Scientist: The target is the cell division protein ZapA, from the FCB group: MTGSAQQADVEIFGKTYTLVSDRSSDYAREVAEEVTQRMERIAAEKNLADTTKIAMMVAMEIADELMRTRQAGQDRLDATETAGERLKTTIREADG

The starting binder is an antibody Fv: VH: QITLKESGPTLVKPTQTLTLTCTFSGFSLSTSGISASWIRQPPGKALEWLASITSHDTKFNNPSLKSRLTVTKDTSKNQVVLTMTNMDPVDTATYYCARVLLYDDGELIFDIWGQGTLVTVSS VL: DIQMTQSPSSLSTSVGDRVTITCRASQDIDDDLAWYQQKPGKAPKLLIYAADNLESGVASRFSGSGSGTDFTFTISSLQPEDVATYFCQQHLYLTRTFGQGTKLEIK

Modelled complex:
């Protein structure tokens, strides 16, 4: 562990949780606030009062965003590799 | 002790706009995720949910009344305000505000209600 | 909208009797049903949520059961202070809907 554990009380959708982590309490509250805002929006959009279903939909939304972010990063890596292969091919042809 | 109190006019004329205020005591509206809701009960009829607002100002209105309803809150005064336009005699009802509390298994329940205020709409 | 239909609309019975009230939802609402007691001129009081969970501080003679579309509310032994109107309410959707109520009286 690079730091000492910290306790932070965070609120997520009207409930308070005590979290212990090596991240700052300000960061933990920021993450909790993001989840809460998504839950409130999805509850209103889907007309849901069941927090289990709301949380499931928020989890799907965040996971989808994460997967799209990962794919965008992979696409940049693939573009860099393609550019590198084109350069190598160009150098070999000029030598030949 | 947590209490909610509705305040506003008890008599409005048809076509006028009703503004009701709900004041919370013993509980802060700044608590995240908690919603305040407005419900009404016409004399001798079932309760009808009107509108809700969350700590982040997400609002949701009864679809049958959606264009007539505006809910806002003033966290510094611990108040929630309902505005309902174009009042009609059929809107005569007791108007309640209520707190929504999140229960153990994720249920969002109206756990505490105000005393209610009767609003009569007539010429 | 989910319509909630209660039966009976009124009931008159004796102290000590078992009281049963039913509520039917127009579509499946899982177990997301609450029961409220409302006395004249007063706000509703929560008794039961999630079909069968008794609210804290509520007498154990009150109970609920059911899931899906058919729900039952029971008072095992009626007491004089139980004279009131009782409502069911679905809490699956934000567009909360309530039953018409059952007026309970003592003979």
């Amino acid at each position: 562990m690079t730091g000492s554990a910290q306790q932070a009380d965070v609120e997520i959708f009207g409930k308070t949780y005590t979290l212990v982590s090596d991240r700052s309490s300000d960061y933990a509250r920021e993450v909790a606030e993001e989840v809460t805002q998504r839950m409130e929006r999805i509850a209103a959009e889907k007309n849901l009062a069941d927090t289990t279903k709301i949380a499931m939909m928020v989890a799907m939304e965040i996971a989808d965003e994460l997967m799209r972010t990962r794919q965008a990063g992979q696409d940049r890596l693939d573009a860099t590799e393609t550019a590198g292969e084109r350069l190598k091919t160009t150098i070999r042809e000029a030598d030949g | 002790q947590i209490t909610l109190k509705e305040s506003g006019p008890t008599l409005v004329k048809p076509t006028q706009t009703l503004t009701l205020t709900c004041t919370f005591s013993g509980f802060s509206l700044s608590t995240s995720g908690i919603s305040a809701s407005w419900i009404r009960q016409p004399p001798g009829k079932a309760l009808e949910w009107l509108a809700s607002i969350t700590s982040h100002d997400t609002k949701f209105n009864n679809p049958s009344l959606k264009s007539r309803l505006t809910v806002t809150k003033d966290t510094s005064k611990n108040q929630v305000v309902l505005t309902m336009t174009n009042m009609d005699p059929v809107d005569t009802a007791t108007y309640y505000c209520a707190r929504v509390l999140l229960y153990d298994d994720g249920e969002l329940i109206f756990d505490i209600w105000g005393q209610g205020t009767l609003v009569t709409v007539s010429s | 909208d989910i319509q909630m239909t209660q039966s009976p609309s009124s009931l008159s019975t004796s102290v000590g009797d078992r009281v049963t009230i039913t509520c039917r939802a127009s579509q499946d609402i899982d177990d997301d049903l609450a029961w409220y007691q409302q006395k004249p001129g007063k706000a509703p009081k929560l008794l039961i949520y999630a079909a069968d969970n008794l609210e804290s501080g509520v007498a154990s003679r009150f109970s609920g059961s059911g899931s899906g579309t058919d729900f039952t509310f029971t008072i095992s032994s009626l007491q004089p202070e139980d004279v009131a109107t009782y409502f069911c309410q679905q809490h699956l959707y934000l567009t909360r809907t309530f039953g018409q109520g059952t007026k309970l009286e003592i003979k």

Where do they meet?

Colleague: VH reaches ZapA's Glu11 to Lys15 stretch, the helix carrying Glu33 and Glu40, and Thr51. VL follows the Asn47 to Asp50 loop. Numbering is sequential along each chain, and only binder residues carry VH or VL. All structures and binding outcomes here are computed predictions, not measurements.

Scientist: VL Thr95 packs against Asn47, hydrogen bonding through both backbone and side chain. If we change it to Val, do we lose affinity?

Colleague: No, we gain predicted affinity, and this becomes the baseline. Valine keeps the packing and backbone bond, so the hydroxyl seems dispensable.

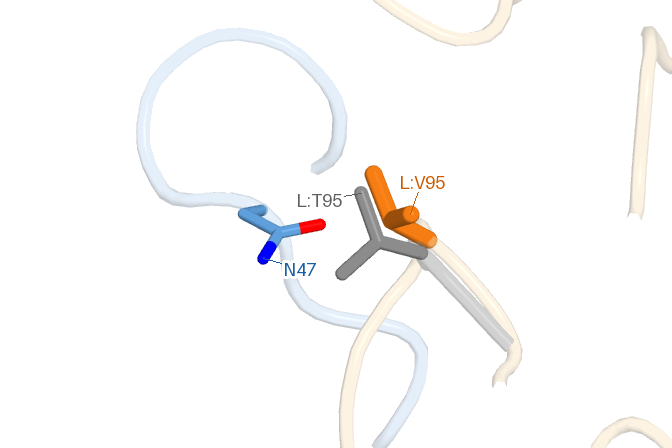
VL Thr95 to Val beside Asn47, with the old side chain gray, the new orange and target residues blue. The close-ups each come from a single predicted structure, whose polar contacts are dashed; the text counts only contacts that most of the models share.

Scientist: VH His56 touches Glu11 and Glu33, while VL Tyr93 and VL Leu94 rest on Asn47 and Leu48. Would VH His56 to Arg, VL Tyr93 to Glu and VL Leu94 to Gln make a stronger or weaker candidate?

Colleague: Neither; it is predicted to be about equivalent, so the baseline stays. Arginine forms salt bridges with Glu33 and Glu40, but VL Glu93 loses the Leu48 contact. Gains and losses may cancel.

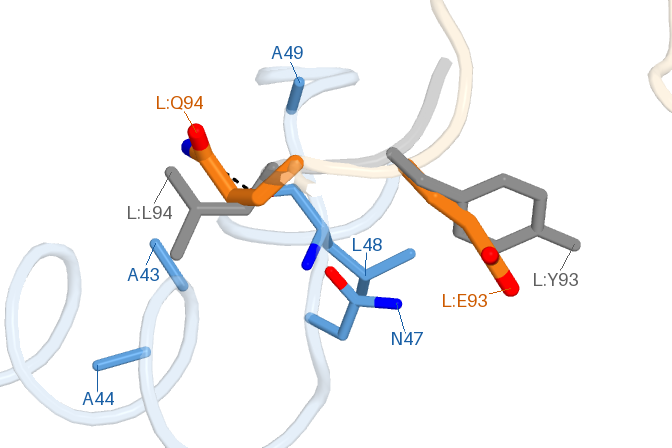
VL Leu94 to Gln and VL Tyr93 to Glu, near Asn47 and Leu48.

Scientist: At those same loop contacts, true or false: VL Tyr93 to Phe with VL Leu94 to Trp would boost affinity.

Colleague: False; modelled affinity goes down. Both keep their contacts and tryptophan adds Ala49, so the contacts don't explain the drop.

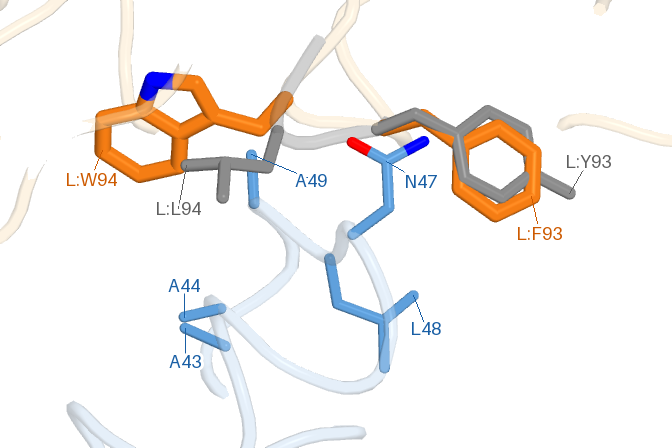
VL Leu94 to Trp and VL Tyr93 to Phe, near Asn47, Leu48 and Ala49.

Scientist: VH Leu102 lies against Lys15, and VL His91 grazes Ala49. Is VH Leu102 to Ile with VL His91 to Tyr harmful or helpful?

Colleague: Harmful, by prediction. Isoleucine adds Gly14, while tyrosine only skims Ala49 and Asp50. Either new shape might fit less comfortably.

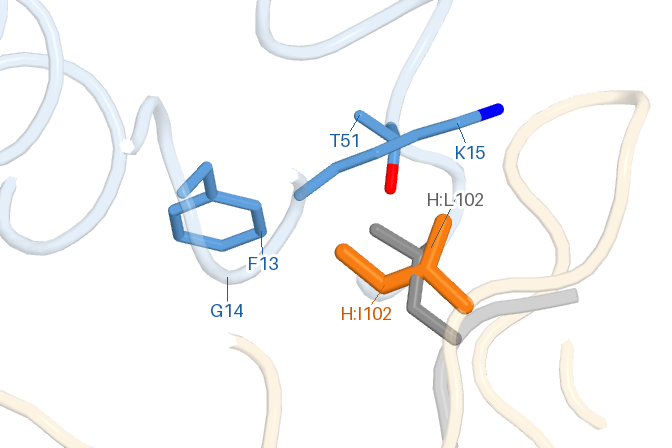
VH Leu102 to Ile, near Gly14 and Lys15.

Scientist: VL Leu92 bonds to Ala49's backbone and leans on Asp50 and Lys53. If we change it to Ser, do we lose affinity?

Colleague: Yes, predicted affinity falls. The backbone bond survives but the packing goes, probably because serine is too short to cover those side chains.

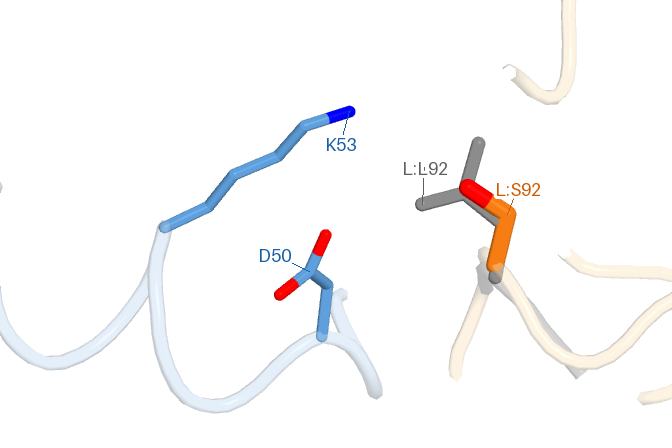
VL Leu92 to Ser, near Asp50 and Lys53.

Scientist: VH Thr54 hydrogen bonds to Glu40, VH Phe60 covers Ala43 and Ala44, and VH Gly106's backbone bonds to Thr51. Would VH Thr54 to Lys, VH Phe60 to Val and VH Gly106 to Thr bind more strongly or weakly?

Colleague: Far more weakly, the prediction suggests, with no reliable placement on ZapA. Lost aromatic packing or crowding near Thr51 could contribute, but this step cannot separate the edits.

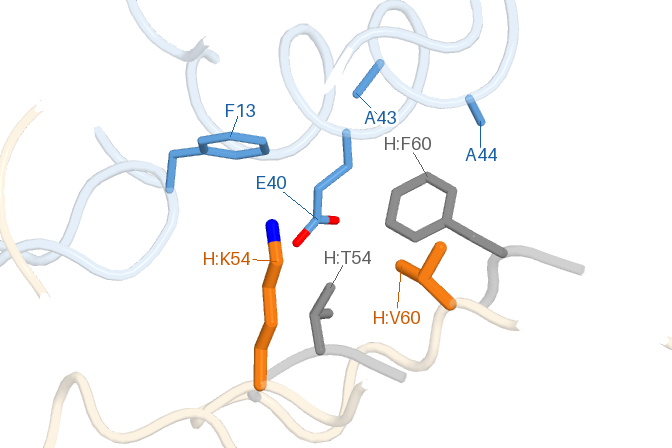
VH Phe60 to Val and VH Thr54 to Lys, near Glu40, Ala43 and Ala44.

Scientist: VH Ser55 grazes Glu11, VL Asp32 sits near the like-charged Asp50, and VL Leu94 contacts Asn47 and Leu48. True or false: VH Ser55 to His, VL Asp32 to Lys and VL Leu94 to Ile would boost affinity.

Colleague: True, computed affinity goes up, and all three enter the baseline. Isoleucine adds Ala43, while histidine and lysine only brush Glu11 and Asp50, respectively. Better packing and relief of charge repulsion are both plausible reasons.

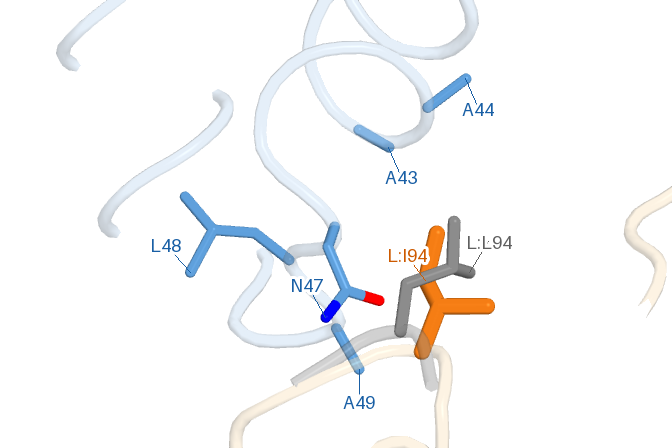
VL Leu94 to Ile, near Ala43, Asn47 and Leu48.

Scientist: VH Gly33 shares a backbone hydrogen bond with Gly14, and VH His56 now bonds to Glu11 and Glu40. Is VH Gly33 to Thr with VH His56 to Arg harmful or helpful?

Colleague: Helpful, by prediction, and both join the baseline. Threonine gives up the Gly14 bond, but arginine pairs with Glu33 and Glu40 and lies along Thr36. Its long, positive side chain likely suits this acidic helix face, though neither edit is tested alone.

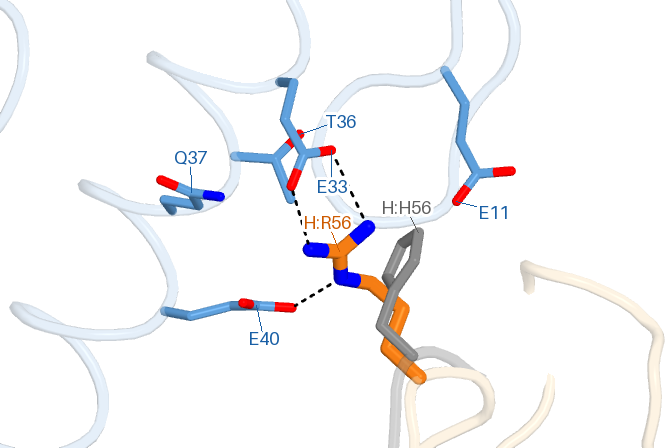
VH His56 to Arg, near Glu33, Thr36 and Glu40.

Scientist: VH Arg56 holds those glutamates, VH Gly106 bonds to Thr51, and VL Tyr93 covers Asn47 and Leu48. With VH Arg56 to Tyr, VH Gly106 to Trp and VL Tyr93 to Trp, do we lose affinity?

Colleague: Yes, expected affinity falls sharply, and no dependable complex emerges. Tyrosine cannot form salt bridges, and either tryptophan may be too bulky.

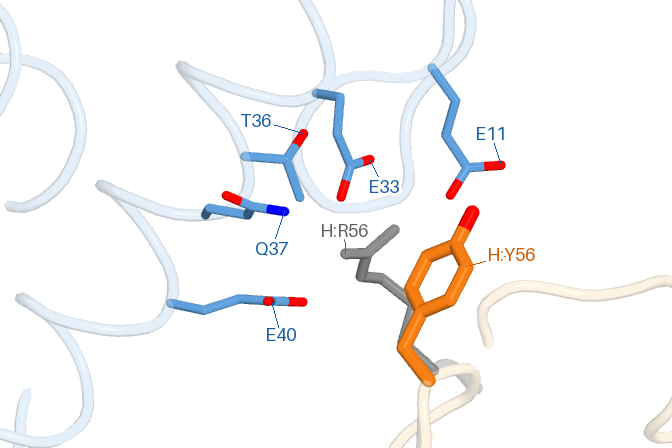
VH Arg56 to Tyr, laid onto the baseline's pose near Glu33 and Glu40.

Scientist: VH Asp104's backbone bonds to Lys15, VL Ile94 nestles against Ala43, Asn47 and Leu48, and VL Val95 meets Asn47. Would VH Asp104 to Arg, VL Ile94 to Phe and VL Val95 to Trp make a stronger or weaker candidate?

Colleague: Much weaker, as modelled. Both aromatics keep their backbone bonds to Asn47 but lose the packing, suggesting the rings don't fit. Arginine hardly reaches Lys15, whose positive charge may repel it.

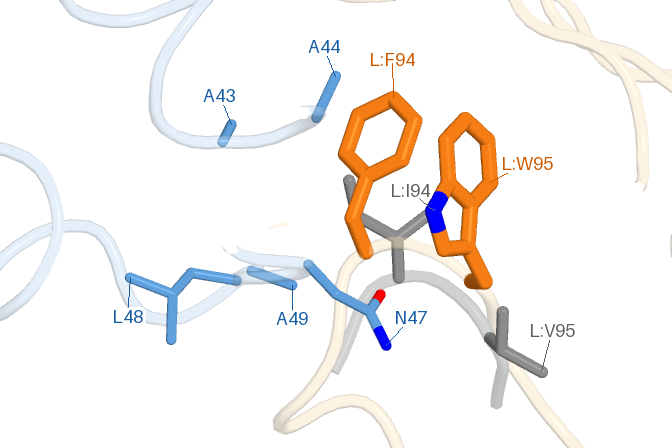
VL Ile94 to Phe and VL Val95 to Trp, near Ala43, Asn47 and Leu48.

Scientist: VH Asp105 skims Lys15, VH Leu108 presses on Ala49 and Thr51, and VL Ile94 sits against Ala43 and the loop. True or false: VH Asp105 to Trp, VH Leu108 to Ile and VL Ile94 to Ser would boost affinity.

Colleague: False; predicted affinity drops steeply, leaving the binding arrangement uncertain. Serine may supply too little nonpolar surface, though the VH edits could also matter.

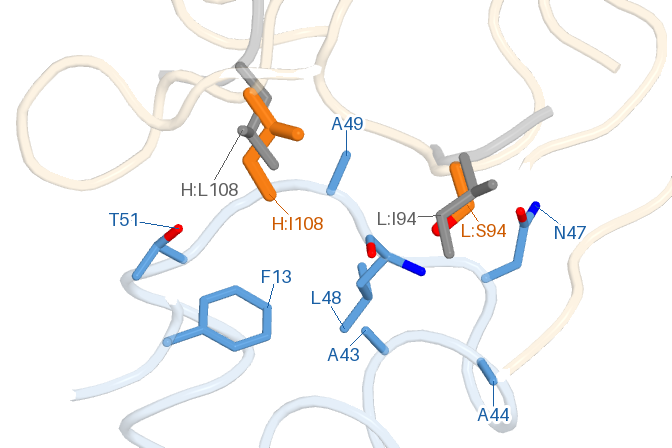
VL Ile94 to Ser and VH Leu108 to Ile, near Leu48, Ala49 and Thr51.

Scientist: VL Lys32 makes only glancing contact with Asp50. Is VL Lys32 to Arg harmful or helpful?

Colleague: Very harmful, according to the prediction, even though arginine gains a salt bridge to Asp50. VL Leu92 loses its packing there, but the contacts don't account for so large a decline.

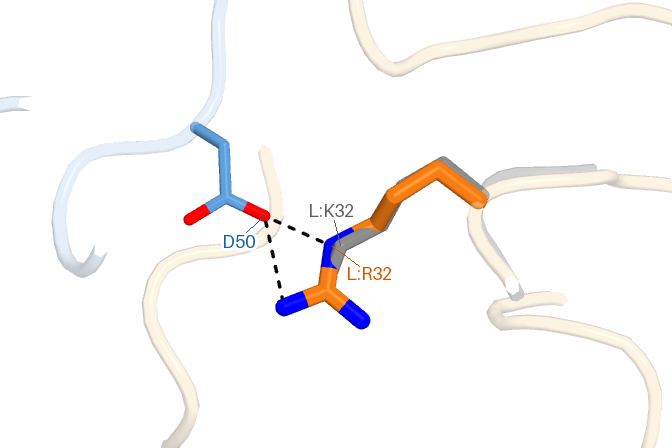
VL Lys32 to Arg, beside Asp50.

Scientist: If we make VL Ile94 to Glu, at the contact with Ala43, Asn47 and Leu48, do we lose affinity?

Colleague: Yes, computed affinity falls a long way, with no trustworthy pose. This lone edit suggests that the largely nonpolar patch resists a negative charge.

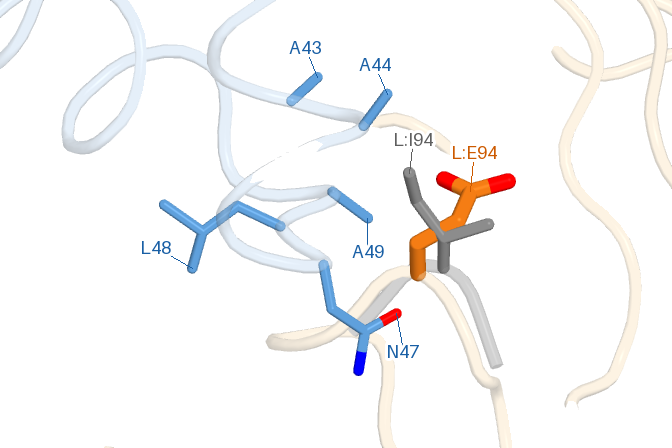
VL Ile94 to Glu, near Ala43, Asn47 and Leu48.

Scientist: VH Gly106 bonds to Thr51, and VL Val95 rests on Asn47. Would VH Gly106 to Tyr with VL Val95 to Lys be a stronger or weaker candidate?

Colleague: Far weaker, it seems, and the model cannot place it confidently. Every variant replacing this glycine fares very poorly, hinting at little room there, though other edits always accompany it.

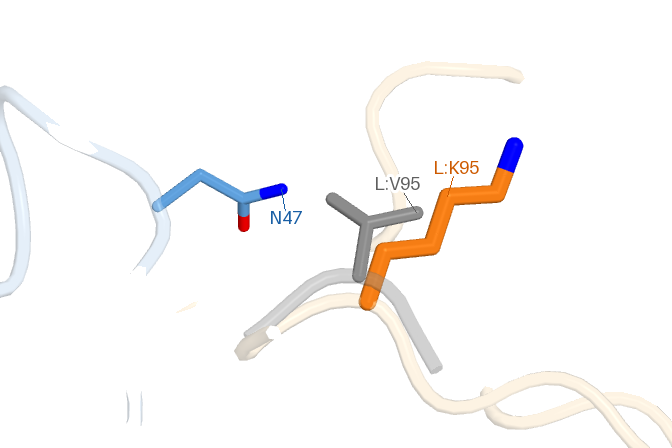
VL Val95 to Lys, beside Asn47.

Scientist: VH Val100 has no consistent target contact, while VL Tyr93 and VL Ile94 share Asn47 and Leu48. True or false: VH Val100 to Thr, VL Tyr93 to Glu and VL Ile94 to Gln would boost affinity.

Colleague: False; modelled affinity plunges, and the pose is unresolved. Lost nonpolar packing may contribute. The same VL pair breaks even in the second step, where introducing VH Arg56 may mask its cost, but VH Thr100 could also be responsible here.

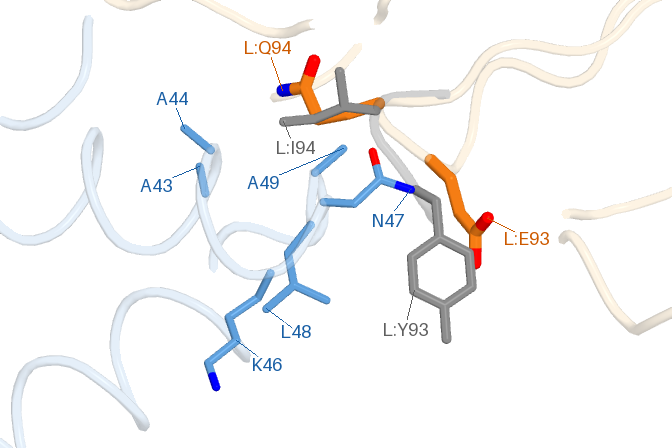
VL Ile94 to Gln and VL Tyr93 to Glu, near Ala43, Asn47 and Leu48.

Scientist: Which design ranks highest?

Colleague: The baseline carrying VH Thr33, VH His55, VH Arg56, VL Lys32, VL Ile94 and VL Val95: VH: QITLKESGPTLVKPTQTLTLTCTFSGFSLSTSTISASWIRQPPGKALEWLASITHRDTKFNNPSLKSRLTVTKDTSKNQVVLTMTNMDPVDTATYYCARVLLYDDGELIFDIWGQGTLVTVSS VL: DIQMTQSPSSLSTSVGDRVTITCRASQDIDDKLAWYQQKPGKAPKLLIYAADNLESGVASRFSGSGSGTDFTFTISSLQPEDVATYFCQQHLYIVRTFGQGTKLEIK

It is predicted to bind far better than the start, with moderate confidence in its interface.

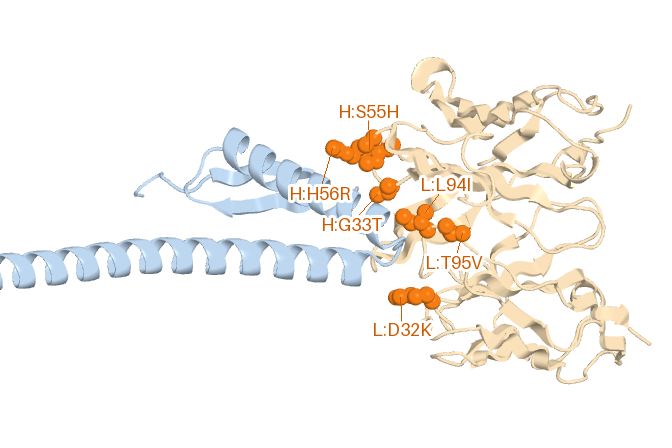
The whole final complex, with ZapA pale blue, the binder pale orange and side chains that differ from the start as orange spheres.

Scientist: What does this target want from a binder?

Colleague: The predictions favor backbone hydrogen bonds to Asn47 and Ala49, surrounded by hydrophobic packing: VL Leu92 against Asp50, VL Tyr93 over Asn47 and Leu48, and the compact, branched VL Ile94 and VL Val95 alongside. They also favor designs with a long positive side chain, VH Arg56, between Glu33 and Glu40. The best design retains VH Phe60 on Ala44, VH Leu102 on Lys15, and VH Gly106 and VH Leu108 at Thr51, although none is tested alone.

Single edits argue against VL Ser92, VL Glu94 and VL Arg32, the last showing that an extra salt bridge need not improve predicted binding. Combined edits caution, less firmly, against large rings at VL positions 94 and 95, and against replacing VH Gly106.